Interviewer: The target is Methyltransferase type 11 from Campylobacterota, with this sequence: MPKIKPFENFSQEYELWFLKHTELYEAEVKAIKKLLPPFKNGIEIGVGSGQFAIPLDIKTGVEPSSAMAKIAETKGIKIIKGVAENIPLADEKYDFVLMVTTICFVDDPLMSLKNIYRILEPKGAVIIGFVDKNSQLGKLYEQNSQQSRFYKEAHFYTAEEIINLLEKVGFSHVTCVQTLFGNDVNHMNTAVKKGYGEGAFVAILAHKE

The starting minibinder is: MPTEKEITKYLKKELIKLFELASKSDKSEFDRLLKKADSLYDRAKKYSKKYPSNPRFQHIANAIKTLIAFLRQ

The predicted pose of the binder on its target:
Amino acid sequence: MPKIKPFENFSQEYELWFLKHTELYEAEVKAIKKLLPPFKNGIEIGVGSGQFAIPLDIKTGVEPSSAMAKIAETKGIKIIKGVAENIPLADEKYDFVLMVTTICFVDDPLMSLKNIYRILEPKGAVIIGFVDKNSQLGKLYEQNSQQSRFYKEAHFYTAEEIINLLEKVGFSHVTCVQTLFGNDVNHMNTAVKKGYGEGAFVAILAHKE
Amino acid sequence: MPTEKEITKYLKKELIKLFELASKSDKSEFDRLLKKADSLYDRAKKYSKKYPSNPRFQHIANAIKTLIAFLRQ
Repeated sequence: MPKIKPFENFSQEYELWFLKHTELYEAEVKAIKKLLPPFKNGIEIGVGSGQFAIPLDIKTGVEPSSAMAKIAETKGIKIIKGVAENIPLADEKYDFVLMVTTICFVDDPLMSLKNIYRILEPKGAVIIGFVDKNSQLGKLYEQNSQQSRFYKEAHFYTAEEIINLLEKVGFSHVTCVQTLFGNDVNHMNTAVKKGYGEGAFVAILAHKE
Repeated sequence: MPTEKEITKYLKKELIKLFELASKSDKSEFDRLLKKADSLYDRAKKYSKKYPSNPRFQHIANAIKTLIAFLRQ
């Protein structure tokens, strides 16, 4: 079962964290925008309260939490009740899929990516944004995950693990950017650079042929 | 006239106070906090319309919607 209960408890703390760390939030959005292809019919998997969908002009989201879904709806997002492992949507309906800070909370990342592949049109694209386990901050989050209200239920992945899963599913033409360099959330470097392996936040663009 | 940066700093500071108060309060306080959140939301929306190219005003307004939804449950 996907982890719904932390998201119902997270909404206020999640918003508060990004309010206190506005520069980090903006860096993550900027990193995704660097990779963002043109799209006509986009969807975010694990849309939450719409933190990433809204600035990226994505108007549809999948969200298992009724509390988070209601919040996202007040912000103009159309909500589909579901989880990444079982998306109740037809094949080949979207030309773009976004998944941000959700992959670490799913029960089955391979099945989640298979479902994303399924709902994408031919020539469609996905962006996966996540905290990289190999970064200094990612290692700290993993070490302290049992003490974190945001990450207690999370499983962190490396960028290489996510890339390998994407390719196993059938995605190709993988491009990565990273941001948030350093080990202190109050003094992170917010530049966006190509690749992965150092930045705490990685965005991976991949294509369906 | 205060700058957009000064206005966003003020709105953000007030919103953080409201989030923290909401987390410490029981439901008997929620109507009072909701009135404050509604007032702050109206101000954030006005600035979002006045400065449409500044994404921070919309970010703040959307964060207030999250607080309002919590206070209304």

Designer: All structures and outcomes here are computed predictions, with nothing measured experimentally.

Interviewer: The first candidate combines Lys12Arg, Asn62Tyr and Ala69Val in the binder. What happens?

Designer: Lys12 hydrogen-bonds to target Thr22 and the Leu19 backbone, Asn62 rests against target Lys75, and Ala69 grazes target Ile71. Together the substitutions are predicted to stabilize the complex, so this becomes the parent, the design to build on. Arg12 keeps only the backbone bond, Tyr62 adds target Ile54, and Val69 meets target Lys70, Ile71 and Thr74. Broader nonpolar contact may help, though no single substitution can be credited.

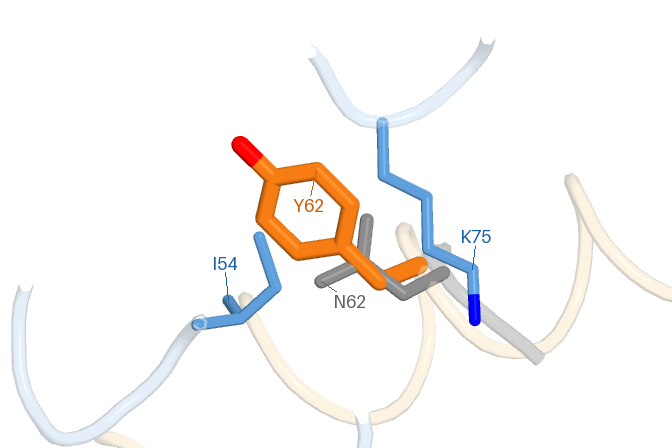
Asn62Tyr beside target Ile54 and Lys75, with the old side chain gray, the new one orange and target residues blue. Dashes in these pictures mark polar contacts in a single prediction; the text goes by what most predictions agree on, which may be fewer bonds.

Interviewer: Binder Ile16 lies against target Leu16, Leu19 and Lys20. What does Ile16Leu do?

Designer: Predicted affinity is much lower, and no reliable binding arrangement emerges. The two side chains are equal in size, so this patch probably depends on isoleucine's branching near the backbone.

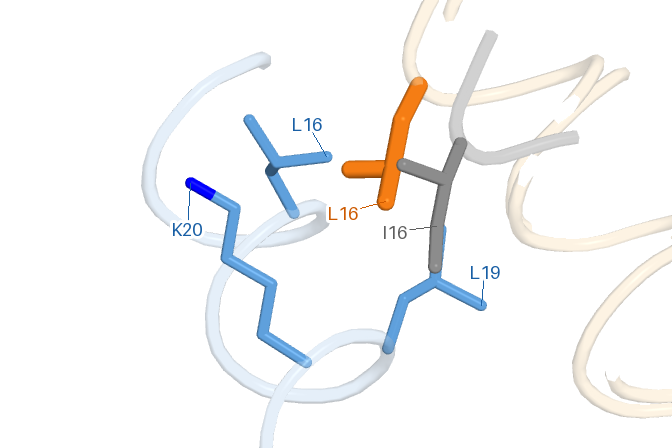
Ile16Leu with target Leu16, Leu19 and Lys20.

Interviewer: And Ser23Val, where the binder's serine has no lasting target contact?

Designer: It is predicted to destabilize the complex. Valine only brushes target Gln12, perhaps leaving a nonpolar group exposed for little return.

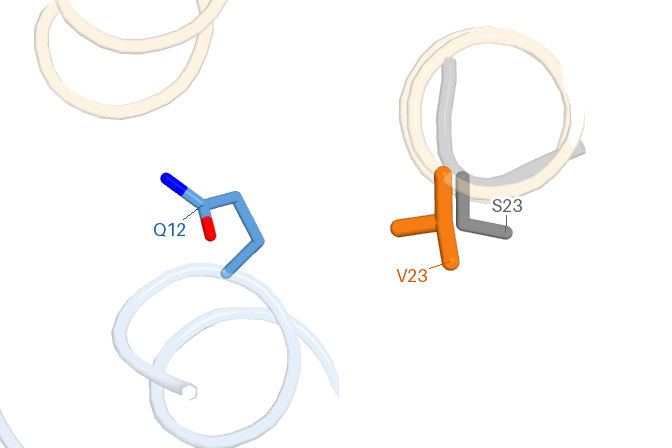
Ser23Val with target Gln12.

Interviewer: Binder Leu15 touches target Leu19. How does Leu15Ile fare?

Designer: Predicted affinity is lower than the parent's. Isoleucine touches the same residue, so the contacts don't explain the drop.

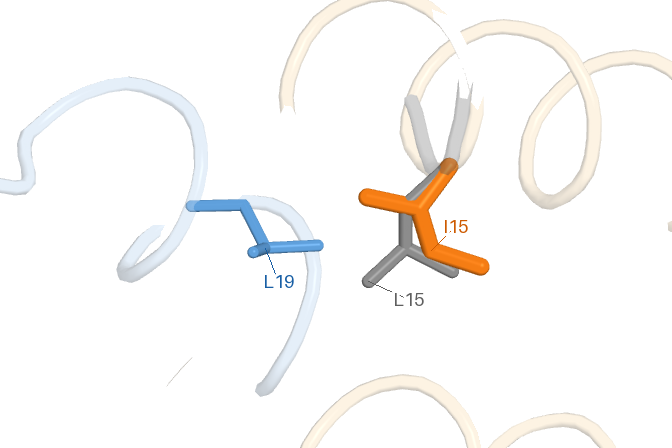
Leu15Ile with target Leu19.

Interviewer: What about Lys65Leu? That lysine hydrogen-bonds to the target's Thr74 backbone and leans on its Lys75.

Designer: Predicted affinity is higher, and Leu65 joins the parent. It gives up the hydrogen bond but sits against both target residues. Leucine plausibly suits their carbon-rich portions while removing a positive charge beside target Lys75.

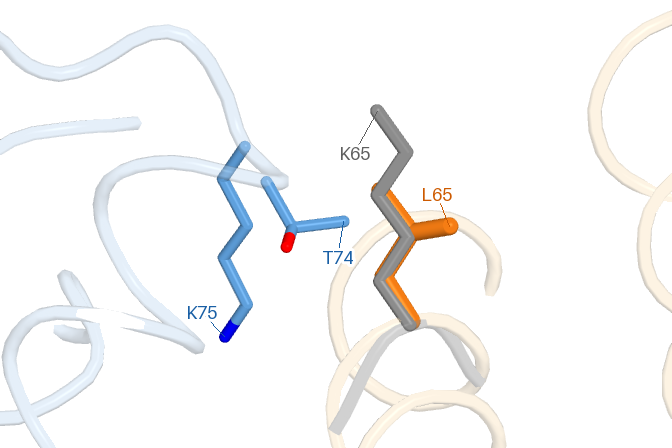
Lys65Leu with target Thr74 and Lys75.

Interviewer: Binder Phe19 spans target Gln12, Glu15, Leu16 and Leu19. What follows from Phe19Leu?

Designer: It is predicted to destabilize the complex severely, leaving the binder's placement uncertain. Leucine is hydrophobic too, but probably cannot cover the stretch of target helix that the broad ring does.

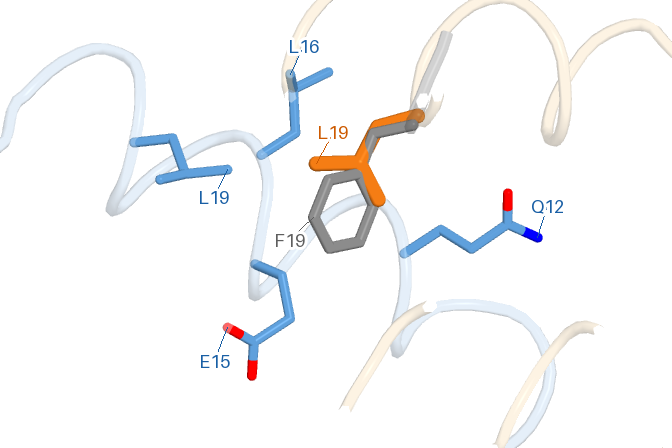
Phe19Leu with target Gln12, Glu15, Leu16 and Leu19.

Interviewer: How do Arg12Tyr, Arg56Gln and Val69Met do together?

Designer: In the parent, Arg12 bonds to target Leu19, Arg56 touches target Thr22 and forms a salt bridge with its Glu26, and Val69 meets target Lys70, Ile71 and Thr74. The candidate's predicted affinity is far lower. There is no dependable structure to inspect. Glutamine lacks the charge for a salt bridge, but any of the three could be responsible.

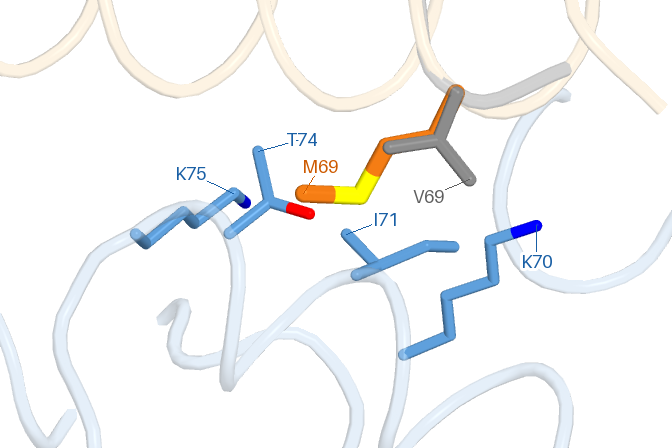
Val69Met, overlaid on the parent's pose, with target Lys70, Ile71, Thr74 and Lys75.

Interviewer: And Arg12Ile, Leu15Phe and Tyr62Glu?

Designer: Binder Arg12 and Leu15 both contact target Leu19, while Tyr62 lies against target Ile54 and Lys75, with a backbone hydrogen bond to the latter. This set is predicted to destabilize the complex greatly, and the binder cannot be placed with confidence. Crowding around target Leu19 or a charge beside its nonpolar Ile54 might contribute.

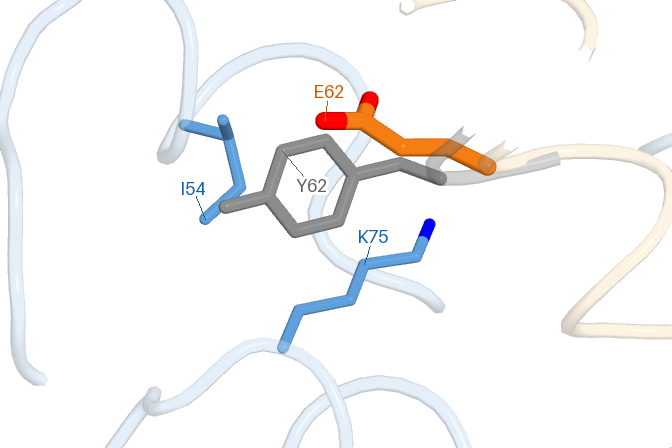
Tyr62Glu with target Ile54 and Lys75.

Interviewer: Another candidate carries Arg12Asp, Leu15Ser and Phe70Tyr. The first two positions touch target Leu19, and Phe70 touches target Gln12. What is the result?

Designer: Much lower predicted affinity. Tyr70 still meets target Gln12, but Asp12 makes no steady contact and Ser15 hardly reaches target Leu19. Elsewhere, binder Arg56 loses target Glu26, and binder Gln58 loses target Ile54. Short polar residues probably cover the target's leucine poorly, though the three effects cannot be separated.

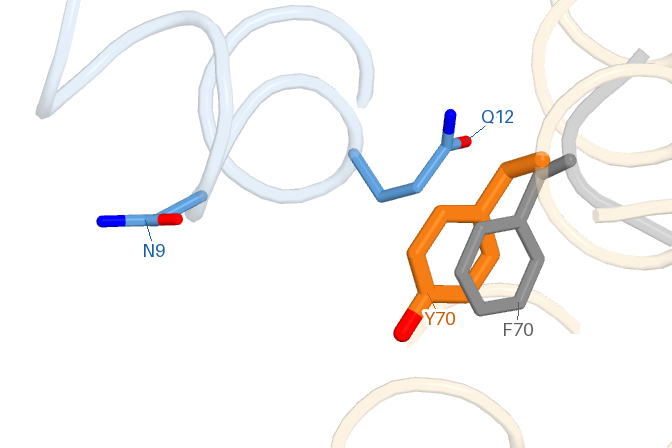
Phe70Tyr with target Asn9 and Gln12.

Interviewer: What about Arg12Val alone, replacing the arginine that touches target Leu19 and bonds to its backbone?

Designer: That is predicted to destabilize the complex strongly. Valine still touches the leucine, but its side chain cannot hydrogen-bond. Binder Arg56, Gln58 and Thr66 also lose packing against target Glu26, Ile54 and Ser11, respectively. A long hydrogen-bond donor here may help seat the whole binder.

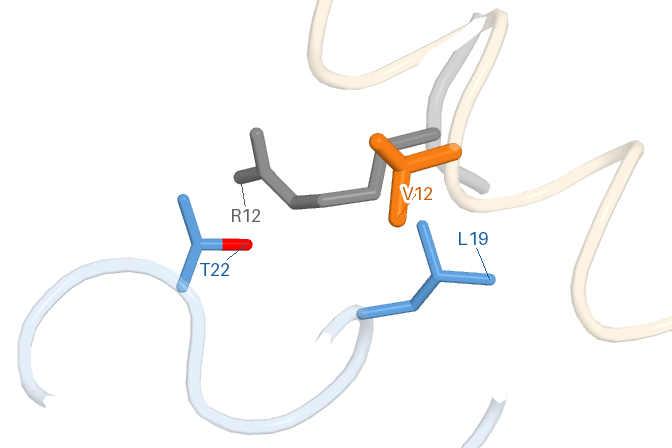
Arg12Val with target Leu19 and Thr22.

Interviewer: What comes of Leu15Met, Glu20Pro and Ala63Ile?

Designer: Binder Leu15 and Ala63 contact target Leu19, and Glu20 forms a salt bridge with target Lys20. With all three changed, predicted affinity is far lower. Met15 and Ile63 still reach the leucine, but Pro20 loses the bridge. Binder His59 gains a hydrogen bond to target Gln51, while some contacts with target Ile54 and Lys75 disappear. Proline may distort the binder's first helix, and isoleucine may be too bulky at 63.

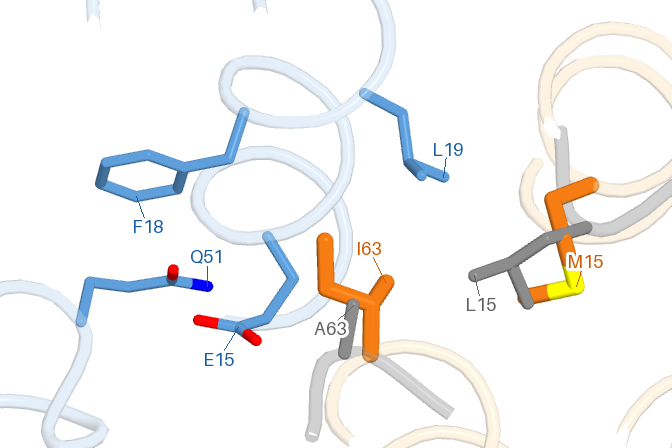
Ala63Ile and Leu15Met with target Glu15, Phe18, Leu19 and Gln51.

Interviewer: Take Arg12Lys, Arg56Gln and Ala63Gly. Arg12 and Ala63 meet target Leu19, and Arg56 pairs with target Glu26. How does that compare?

Designer: The combination is predicted to destabilize the complex sharply, and it yields no trustworthy arrangement. Lysine at 12 makes the backbone bond in the starting design, so suspicion falls more on the missing charge at 56 or on helix-loosening glycine.

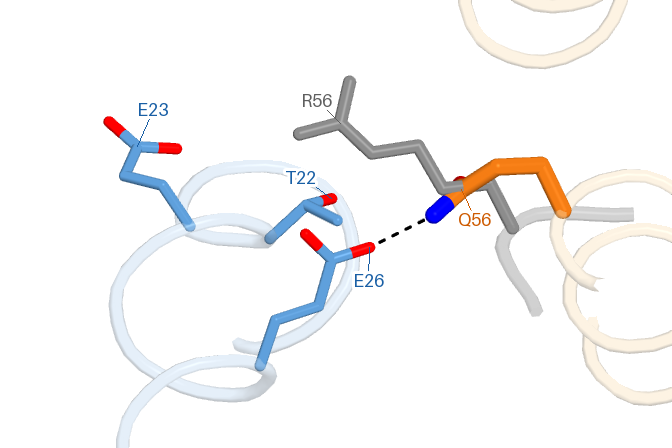
Arg56Gln with target Thr22, Glu23 and Glu26.

Interviewer: Binder Arg56 lies along target Thr22 and Glu26 as well as forming that salt bridge. What does Arg56Lys do?

Designer: Predicted affinity is much lower. Lysine keeps the bridge but not the packing. Binder Arg12 picks up target Thr22, yet binder Gln58, His59 and Ala63 lose target Ile54, Tyr25 and Leu19. Charge alone seems insufficient, and arginine's longer reach and flat end probably matter.

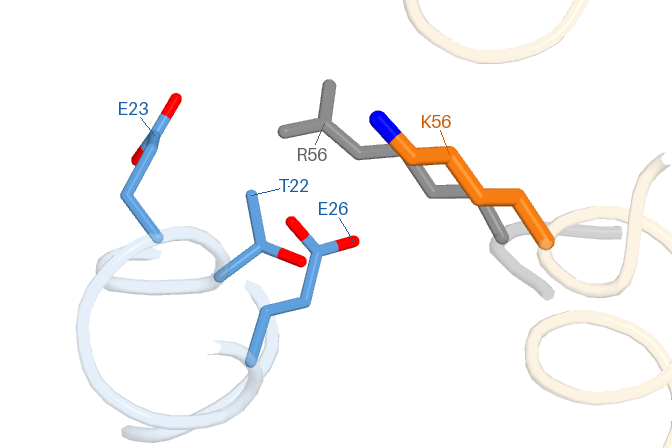
Arg56Lys with target Thr22, Glu23 and Glu26.

Interviewer: And Arg56Asn, at that same contact with target Thr22 and Glu26?

Designer: It too is predicted to destabilize the complex greatly. Asparagine scarcely reaches the glutamate, binder Gln58 loses target Ile54, and binder Tyr62 loses its backbone bond to target Lys75. A short neutral side chain apparently supplies neither the charge nor the packing.

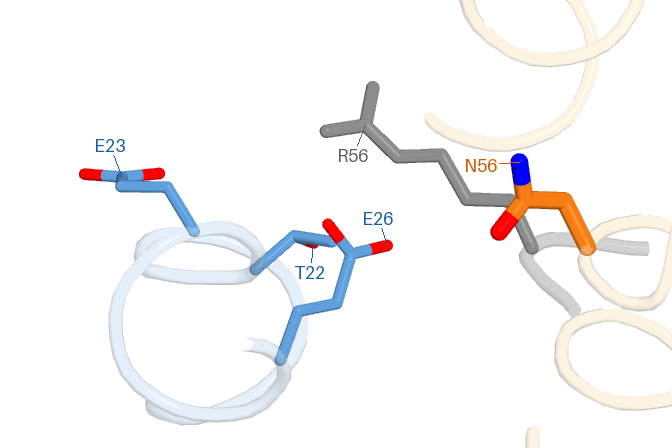
Arg56Asn with target Thr22, Glu23 and Glu26.

Interviewer: Binder Phe70 rests on target Gln12. What happens with Phe70Lys?

Designer: Predicted affinity is higher, so the substitution is kept. Lysine holds the same contact, and binder Thr66 gains a backbone hydrogen bond to target Gln12. A flexible, charged side chain may suit this polar spot better than a nonpolar ring.

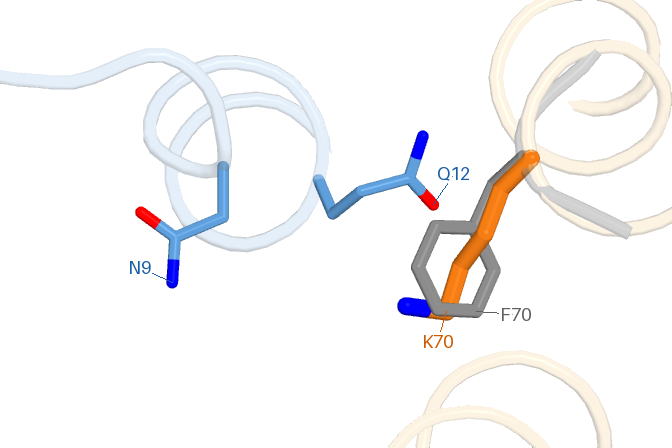
Phe70Lys with target Asn9 and Gln12.

Interviewer: Which design comes out best overall?

Designer: The one carrying Lys12Arg, Asn62Tyr, Lys65Leu, Ala69Val and Phe70Lys. Its predicted affinity is far higher than the starting design's, and its interface is modelled with confidence.

Its sequence is: MPTEKEITKYLRKELIKLFELASKSDKSEFDRLLKKADSLYDRAKKYSKKYPSNPRFQHIAYAILTLIVKLRQ

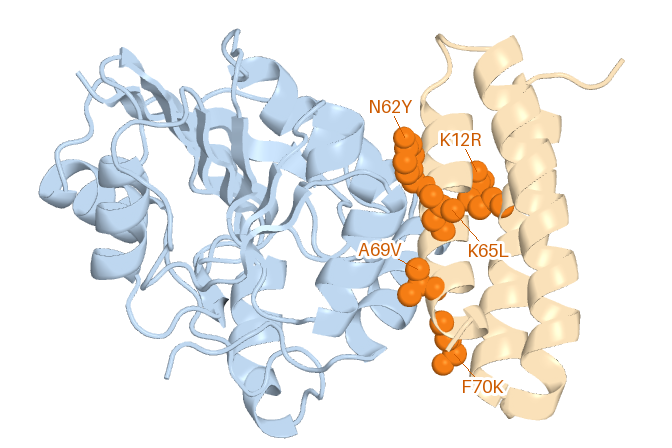
The whole final complex, with the target pale blue, the binder pale orange and side chains that differ from the start as orange spheres.

Interviewer: So what does this target want from a binder?

Designer: On the binder's first helix, the predictions favor closely fitted hydrophobic side chains around target Leu19: Leu15, Ile16 and Phe19. They also favor long Arg12 over valine, although its hydrogen bond is absent from the final model. Binder Glu20 pairs with target Lys20, but is never changed alone.

On the third helix, they favor Arg56 for both charge and packing at target Glu26, leucine at 65 against target Thr74 and Lys75, and lysine at 70 beside target Gln12. Binder Tyr62 and Val69 cover target Ile54 and Ile71, though their benefit appears only in combination.

The predictions argue against shortening either binder arginine, placing valine at 23 and, less certainly, putting proline or glycine in these helices. Above all, they disfavor seemingly conservative swaps at binder positions 15, 16, 19 and 56, where shape appears to matter as much as chemical class.